Shaping a minibinder against acylphosphatase

This site on acylphosphatase poses a mixed chemical problem. A glycine-rich loop offers mostly backbone, a neighboring helix presents a tyrosine ring, and several arginines add positive charge. A binder has to fit against all of this while compensating polar groups for the water they lose.

The target sequence was: MTTVCVRAWVHGTVQGVGFRYSTQRQAKELGVKGYARNLDDGSVEVLACGEEKEVQALISWLKAGGPRSANVEKVLQEPHQPRQMPDSFTTA

The starting minibinder, 64 residues long, was: SPPPSSLSRAELREEVKRQFWEDYADYRRRRGGRVGDDDEEDFYRNHPYVDEYAEEFADELENQ

Predicted starting complex, target first:
């Protein structure tokens, strides 16, 4: 059992269109923990922690465009080690 | 007794719509926009895609 964490930054028309909530729903279906947070530059920061396959599935979903209400132009990502492992998926 | 999460389909749809509204309202307020109680119904009228998501997510919630 291997838990991995990834931080991603989703750029595009991704704020105000239900993107964080849609990402939360997708993450919960996959069993992925973390958060989706609006940043001041208009992007959404996503922390995804969980089983490697499920985390990769969430990241792939973001790269494929996420919810239909959003227009995803670019997804940047990096491995991450949070100070505390999340126990839920939240929005901020 | 039934669990609190035994919402009707109509209640699930309304919960989803409110989540989309809150996401929009939060975005508008952070950009300095004035968003009041009367704007929620206008939001639903002007963003019909929200109804499609309410139906889709209610289906997912019922099937879990």
């Amino acid at each position: 059992m291997t838990t991995v964490c990834v931080r991603a930054w989703v750029h595009g028309t991704v704020q105000g269109v239900g993107f964080r909530y849609s990402t939360q729903r997708q993450a919960k279906e996959l069993g992925v923990k973390g958060y989706a947070r609006n940043l001041d530059d208009g992007s959404v920061e996503v922390l995804a922690c969980g089983e490697e396959k499920e985390v990769q599935a969430l990241i792939s979903w973001l790269k494929a465009g996420g919810p239909r209400s959003a227009n995803v132009e670019k997804v940047l990502q990096e491995p991450h080690q949070p100070r505390q492992m999340p126990d839920s998926f939240t929005t901020a | 007794s039934p669990p609190p999460s035994s919402l009707s389909r109509a209640e699930l749809r309304e919960e989803v719509k409110r989540q989309f509204w809150e996401d929009y309202a939060d975005y508008r307020r952070r950009r300095g926009g004035r968003v009041g109680d009367d704007d929620e119904e206008d939001f639903y009228r002007n963003h019909p895609y929200v109804d499609e998501y309410a139906e889709e997510f209610a289906d997912e919630l019922e099937n879990q």

The binder met the target through its first and third helices. Each mutant was made from the working design, meaning the best one so far, and compared with it. All structures and effects on binding were computed, not measured.

The first mutant carried Phe20Ala, in the binder's first helix, where the phenylalanine lay against the target's Val17, Gly18 and Tyr21. Next to the working design, it was predicted to bind far worse. No reliable bound arrangement emerged, probably because a methyl group could not fill the space left by the ring.

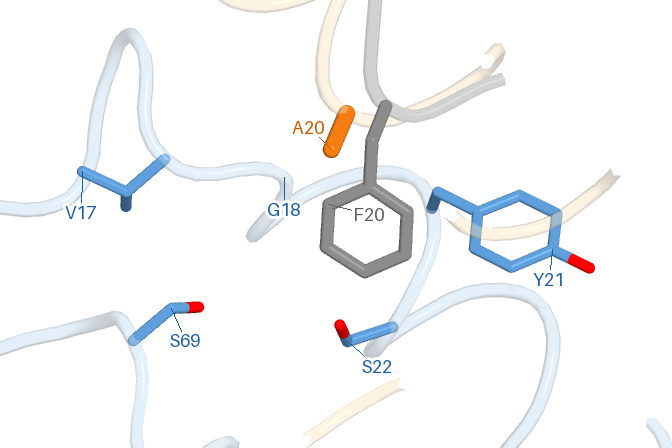
Phe20Ala near target Val17, Gly18 and Tyr21, with the old side chain gray, the new one orange and target residues blue. Only one of the repeated predictions is pictured each time, with dashes for its possible hydrogen bonds; some don't hold up in repeat predictions, and the text doesn't count them.

Gln19Asp was then paired with Phe20Ala, changing two binder residues that both touched target Tyr21. This variant was a far weaker binder in the prediction. It could not be placed with confidence, and since Phe20Ala alone had done as much, the aspartate's effect remained unknown.

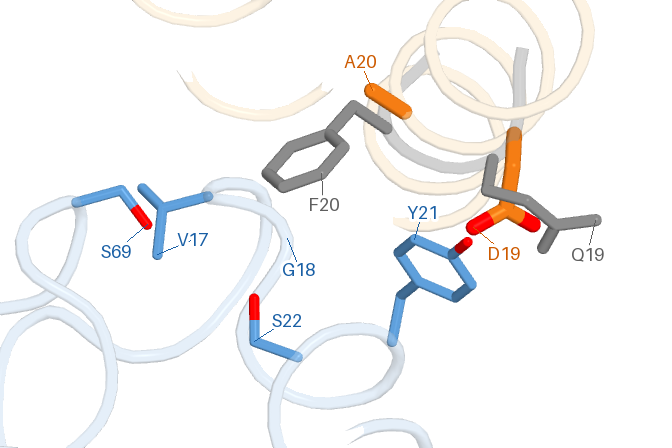
Gln19Asp and Phe20Ala laid onto the earlier design's pose, near target Val17, Gly18 and Tyr21.

In the third helix, Phe57Gln replaced a ring that rested on the target's Tyr21, Ser22 and Arg25. Carrying this swap, the binder was expected to attach less firmly. Glutamine touched and hydrogen-bonded to Arg25 but gave up the other two residues, and binder Arg30 and Tyr53 lost hydrogen bonds to the target backbone at Asn38 and Arg68. The new polar contact apparently did not repay the loss of a broad aromatic face.

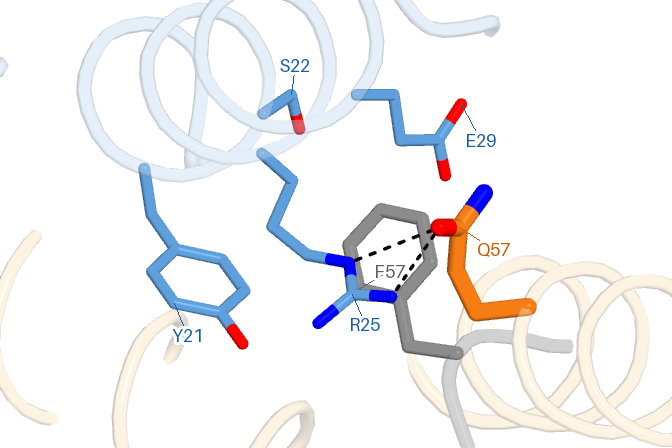
Phe57Gln beside target Tyr21, Ser22, Arg25 and Glu29.

Phe57Tyr added a hydroxyl to that same ring, among the same target neighbors. This swap tended to improve predicted binding. The tyrosine still lay against Tyr21 and Arg25 and now hydrogen-bonded to Ser22, suggesting that a polar group helped here when the ring was preserved. Tyr57 entered the working design.

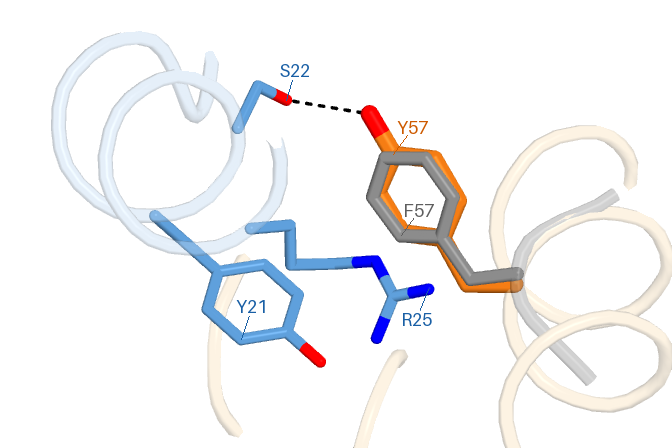
Phe57Tyr beside target Tyr21, Ser22 and Arg25.

One helical turn away, Tyr53Ile replaced a residue that contacted Pro67 and Arg68 in a target loop and hydrogen-bonded to the Arg68 backbone. The calculation suggested that it might make the binder more potent. Isoleucine settled against Arg68 and Ser69, while binder Val16 regained a contact with target Tyr21. The compact, branched side chain may have let the helices seat better, outweighing the lost hydrogen bond. Ile53 was carried forward with Tyr57.

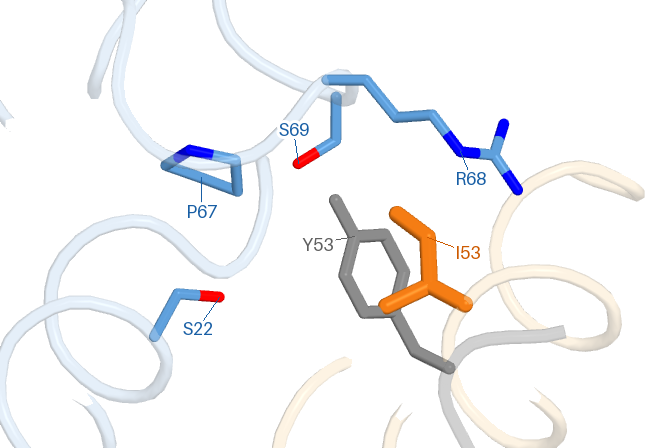
Tyr53Ile beside target Pro67, Arg68 and Ser69.

Back in the first helix, Asp23Ala removed a carboxylate that hydrogen-bonded to the backbone of target Gly16, Val17 and Gly18 and formed a salt bridge with target Arg20. Compared with the working design, the mutant was computed to bind far worse. It had no dependable pose. Backbone amides next to an arginine make a natural cradle for an anion, and alanine presumably left that cradle unsatisfied.

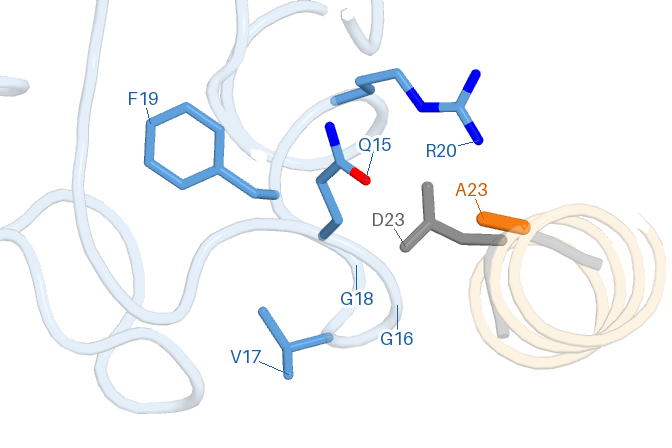
Asp23Ala laid onto the earlier design's pose, beside target residues Gln15 through Arg20.

Tyr57Glu put an acid in place of the binder ring that touched target Tyr21 and Arg25 and bonded to Ser22. The resulting variant was modelled as a much weaker binder. Glutamate stayed against Arg25 and made a salt bridge with it, but no longer engaged Tyr21 or Ser22. As with glutamine, pairing with the arginine seemed a poor substitute for the ring's packing.

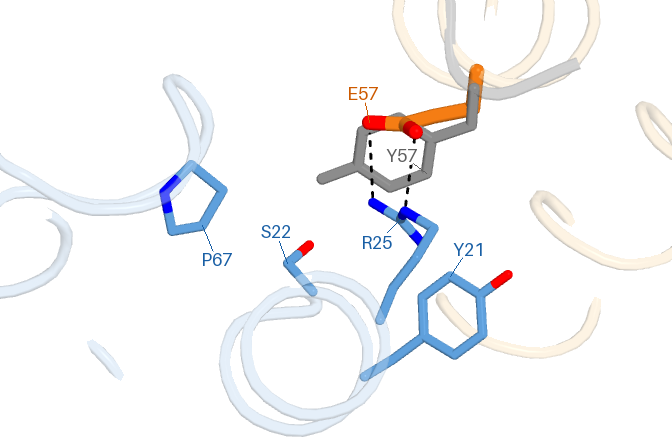
Tyr57Glu beside target Tyr21, Ser22 and Arg25.

Asp23Gly removed the whole side chain that reached the target's glycine-rich loop and Arg20. With glycine there, the binder was predicted to hold on far less firmly. No trustworthy complex was found. Glycine offered the loop no replacement for the carboxylate, and its flexibility may also have loosened the helix.

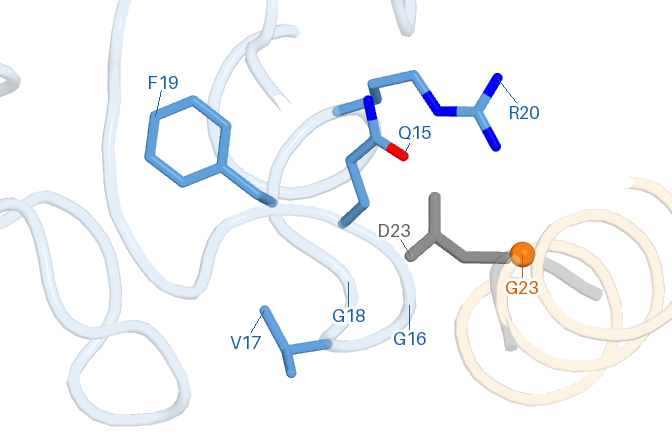
Asp23Gly overlaid on the earlier design's pose, with target residues Gln15 through Arg20.

Asp23Leu exchanged the same loop-bound aspartate for a hydrocarbon of similar branched shape. This swap sharply worsened computed binding. The binder's placement was again uncertain. Together with alanine and glycine, leucine suggested that the position depended on charge and hydrogen bonding, which bulk alone could not supply.

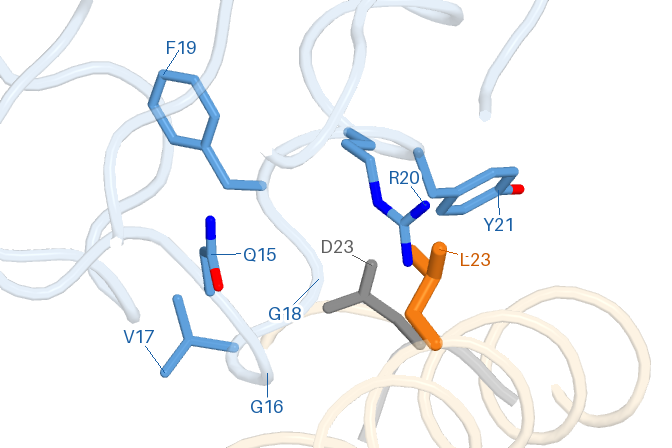
Asp23Leu overlaid on the earlier design's pose, with target residues Gln15 through Tyr21.

Glu60Gln neutralized a third-helix residue that, in the working design, formed a salt bridge with target Arg25. The prediction left the binder about equally potent. Glutamine only grazed the arginine, so the bridge had probably contributed little, as is common where water competes for charged groups. The swap was not kept.

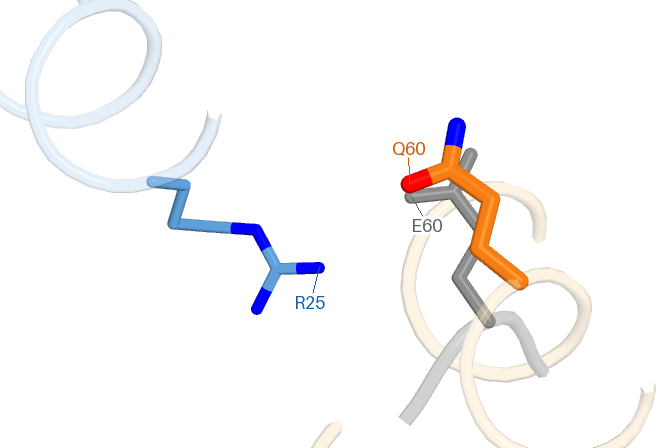
Glu60Gln beside target Arg25.

Glu52Gln made the same exchange earlier in that helix, where the glutamate paired with target Arg68. Next to the working design, this mutant was predicted to bind about equally well. Little contact with Arg68 survived at this position, but binder Glu56 also paired with that arginine and may have covered the loss. Glu52 stayed.

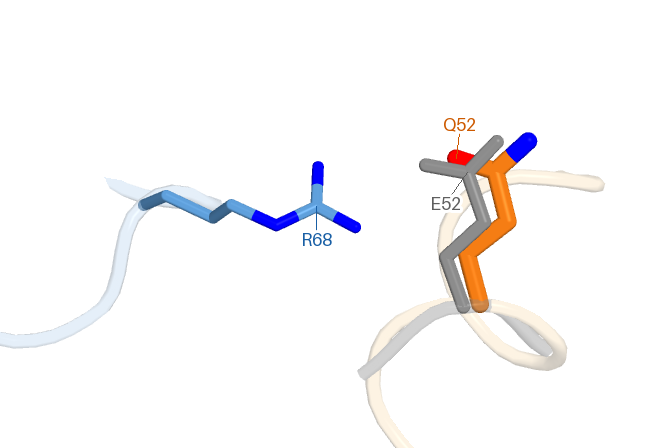
Glu52Gln beside target Arg68.

Glu56Gln in turn removed the charge from the other binder partner of Arg68. In computed binding, the variant was essentially no different from the working design. The glutamine scarcely reached the arginine, and the swap was set aside. Either bridge appeared dispensable alone, although the two were never removed together.

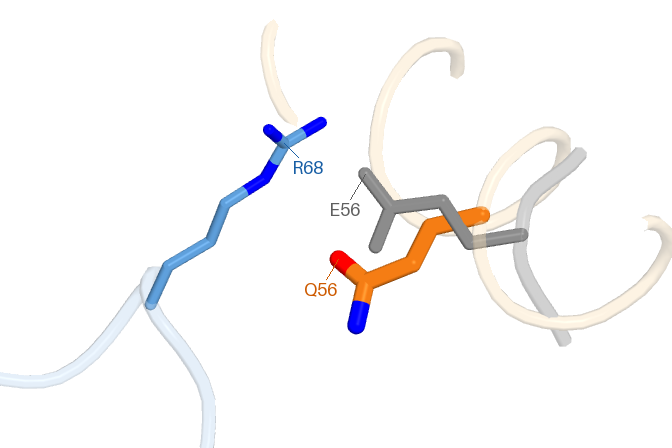
Glu56Gln beside target Arg68.

The next mutant combined Tyr27Gln with Tyr57Glu. Binder Tyr27, in the first helix, lay over target Gln15 and Gly16, while Tyr57 engaged target Tyr21, Ser22 and Arg25. Carrying both swaps, the binder was expected to attach much less firmly. Gln27 kept the old neighbors and bonded to the Gln15 backbone, but Glu57 made only a salt bridge with Arg25. Elsewhere, binder Asp23 and Asp26 gained hydrogen bonds to target Asn38, and binder Arg30 paired with target Asp40, while Ile53 lost target Arg68 and Glu60 lost its bridge to Arg25. Tyr57Glu had been very damaging alone and could account for the result, leaving the effect of Tyr27Gln unresolved.

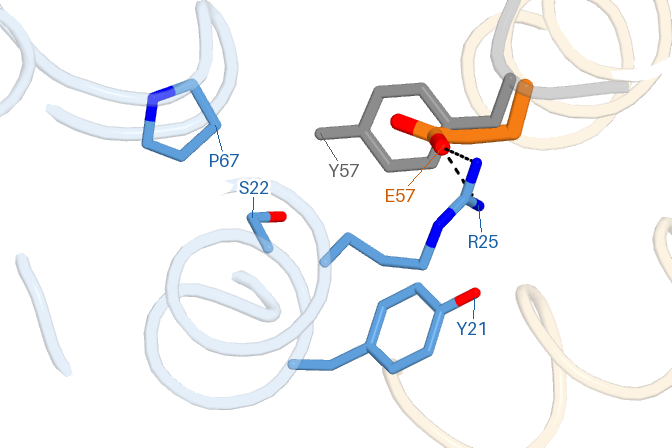
Tyr57Glu near target Tyr21, Ser22, Arg25 and Pro67.

At the binder's C-terminal tip, Gln64Lys replaced a residue that hydrogen-bonded to target Glu29. This swap tended to leave predicted binding alone. Lysine formed a salt bridge with the same glutamate, but trading one polar contact for another at a probably mobile chain end seemed to gain little. Gln64 was retained.

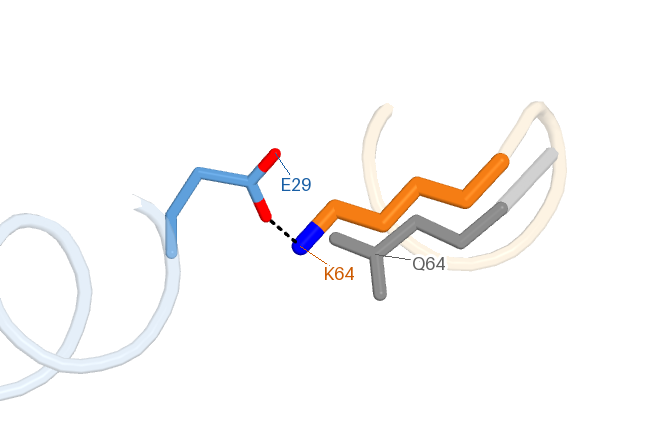
Gln64Lys beside target Glu29.

Tyr27Thr put a small polar side chain in place of the binder ring covering target Gln15 and Gly16. As modelled, it rendered the binder about as potent as before. Threonine touched both residues and added hydrogen bonds to the target's Gly16 backbone and Asn38, which may have offset its smaller surface. The working design kept Tyr27.

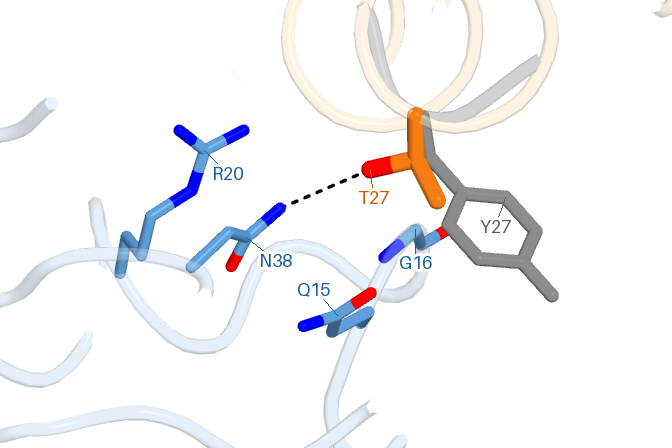
Tyr27Thr beside target Gln15, Gly16 and Asn38.

Asp23Ala and Ile53Gln together changed both contacting helices, removing the aspartate at the target's glycine-rich loop and Arg20 and the isoleucine against its Arg68 and Ser69. Relative to the working design, the mutant was predicted to bind far worse. No convincing pose remained. Losing Asp23 had already been enough for that, so nothing separate could be learned about Gln53.

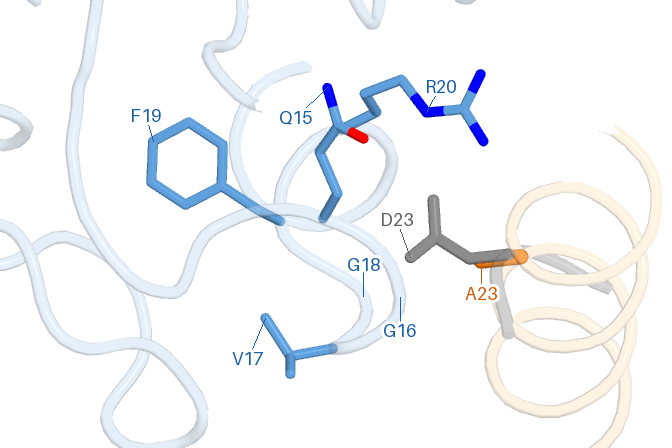
Asp23Ala placed on the earlier design's pose, near target residues Gln15 through Arg20.

Leu12Phe and Gln19Arg came together in the first helix, where Leu12 had no consistent target contact and Gln19 leaned on target Tyr21. This variant was a stronger binder in the prediction. Arg19 kept the Tyr21 contact and hydrogen-bonded to target Gln24, Phe12 just brushed target Arg25, and binder Tyr57 gained a backbone hydrogen bond with Arg25. Arginine's longer reach offered a plausible explanation, but neither swap was tested alone, so the credit belonged to the pair. Both were kept.

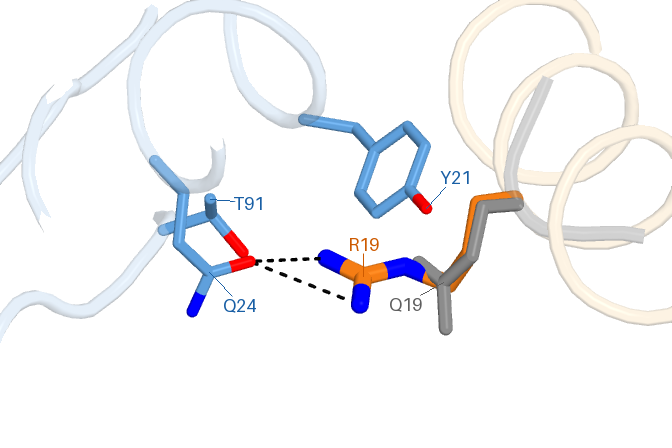
Gln19Arg beside target Tyr21, Gln24 and Thr91.

The best design overall thus carried Leu12Phe, Gln19Arg, Tyr53Ile and Phe57Tyr. It had a confidently modelled interface and was predicted to bind far better than the starting minibinder.

Its sequence was: SPPPSSLSRAEFREEVKRRFWEDYADYRRRRGGRVGDDDEEDFYRNHPYVDEIAEEYADELENQ

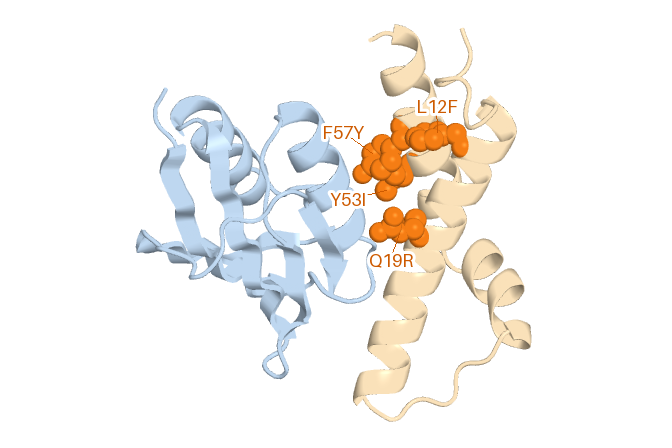
The whole final complex, with the target pale blue, the binder pale orange and the side chains that differ from the start as orange spheres.

The predictions favored a binder built around an acid and two aromatic rings. Aspartate at position 23 met the backbone of the target's glycine-rich loop and its Arg20. Phenylalanine at 20 covered target Val17, Gly18 and Tyr21, and tyrosine at 57 spanned target Tyr21 and Arg25 while bonding to Ser22. Around that core, the predictions preferred isoleucine to tyrosine at 53, and favored arginine at 19 together with phenylalanine at 12.

The edges were more forgiving: binder position 27 accepted threonine, position 64 accepted lysine, and the glutamates at 52, 56 and 60 could each become glutamine with little computed change. The swaps to avoid were those that shrank Phe20 to alanine, took the carboxylate from position 23, or traded the ring at 57 for a flexible polar side chain, even one that gained a hydrogen bond or salt bridge.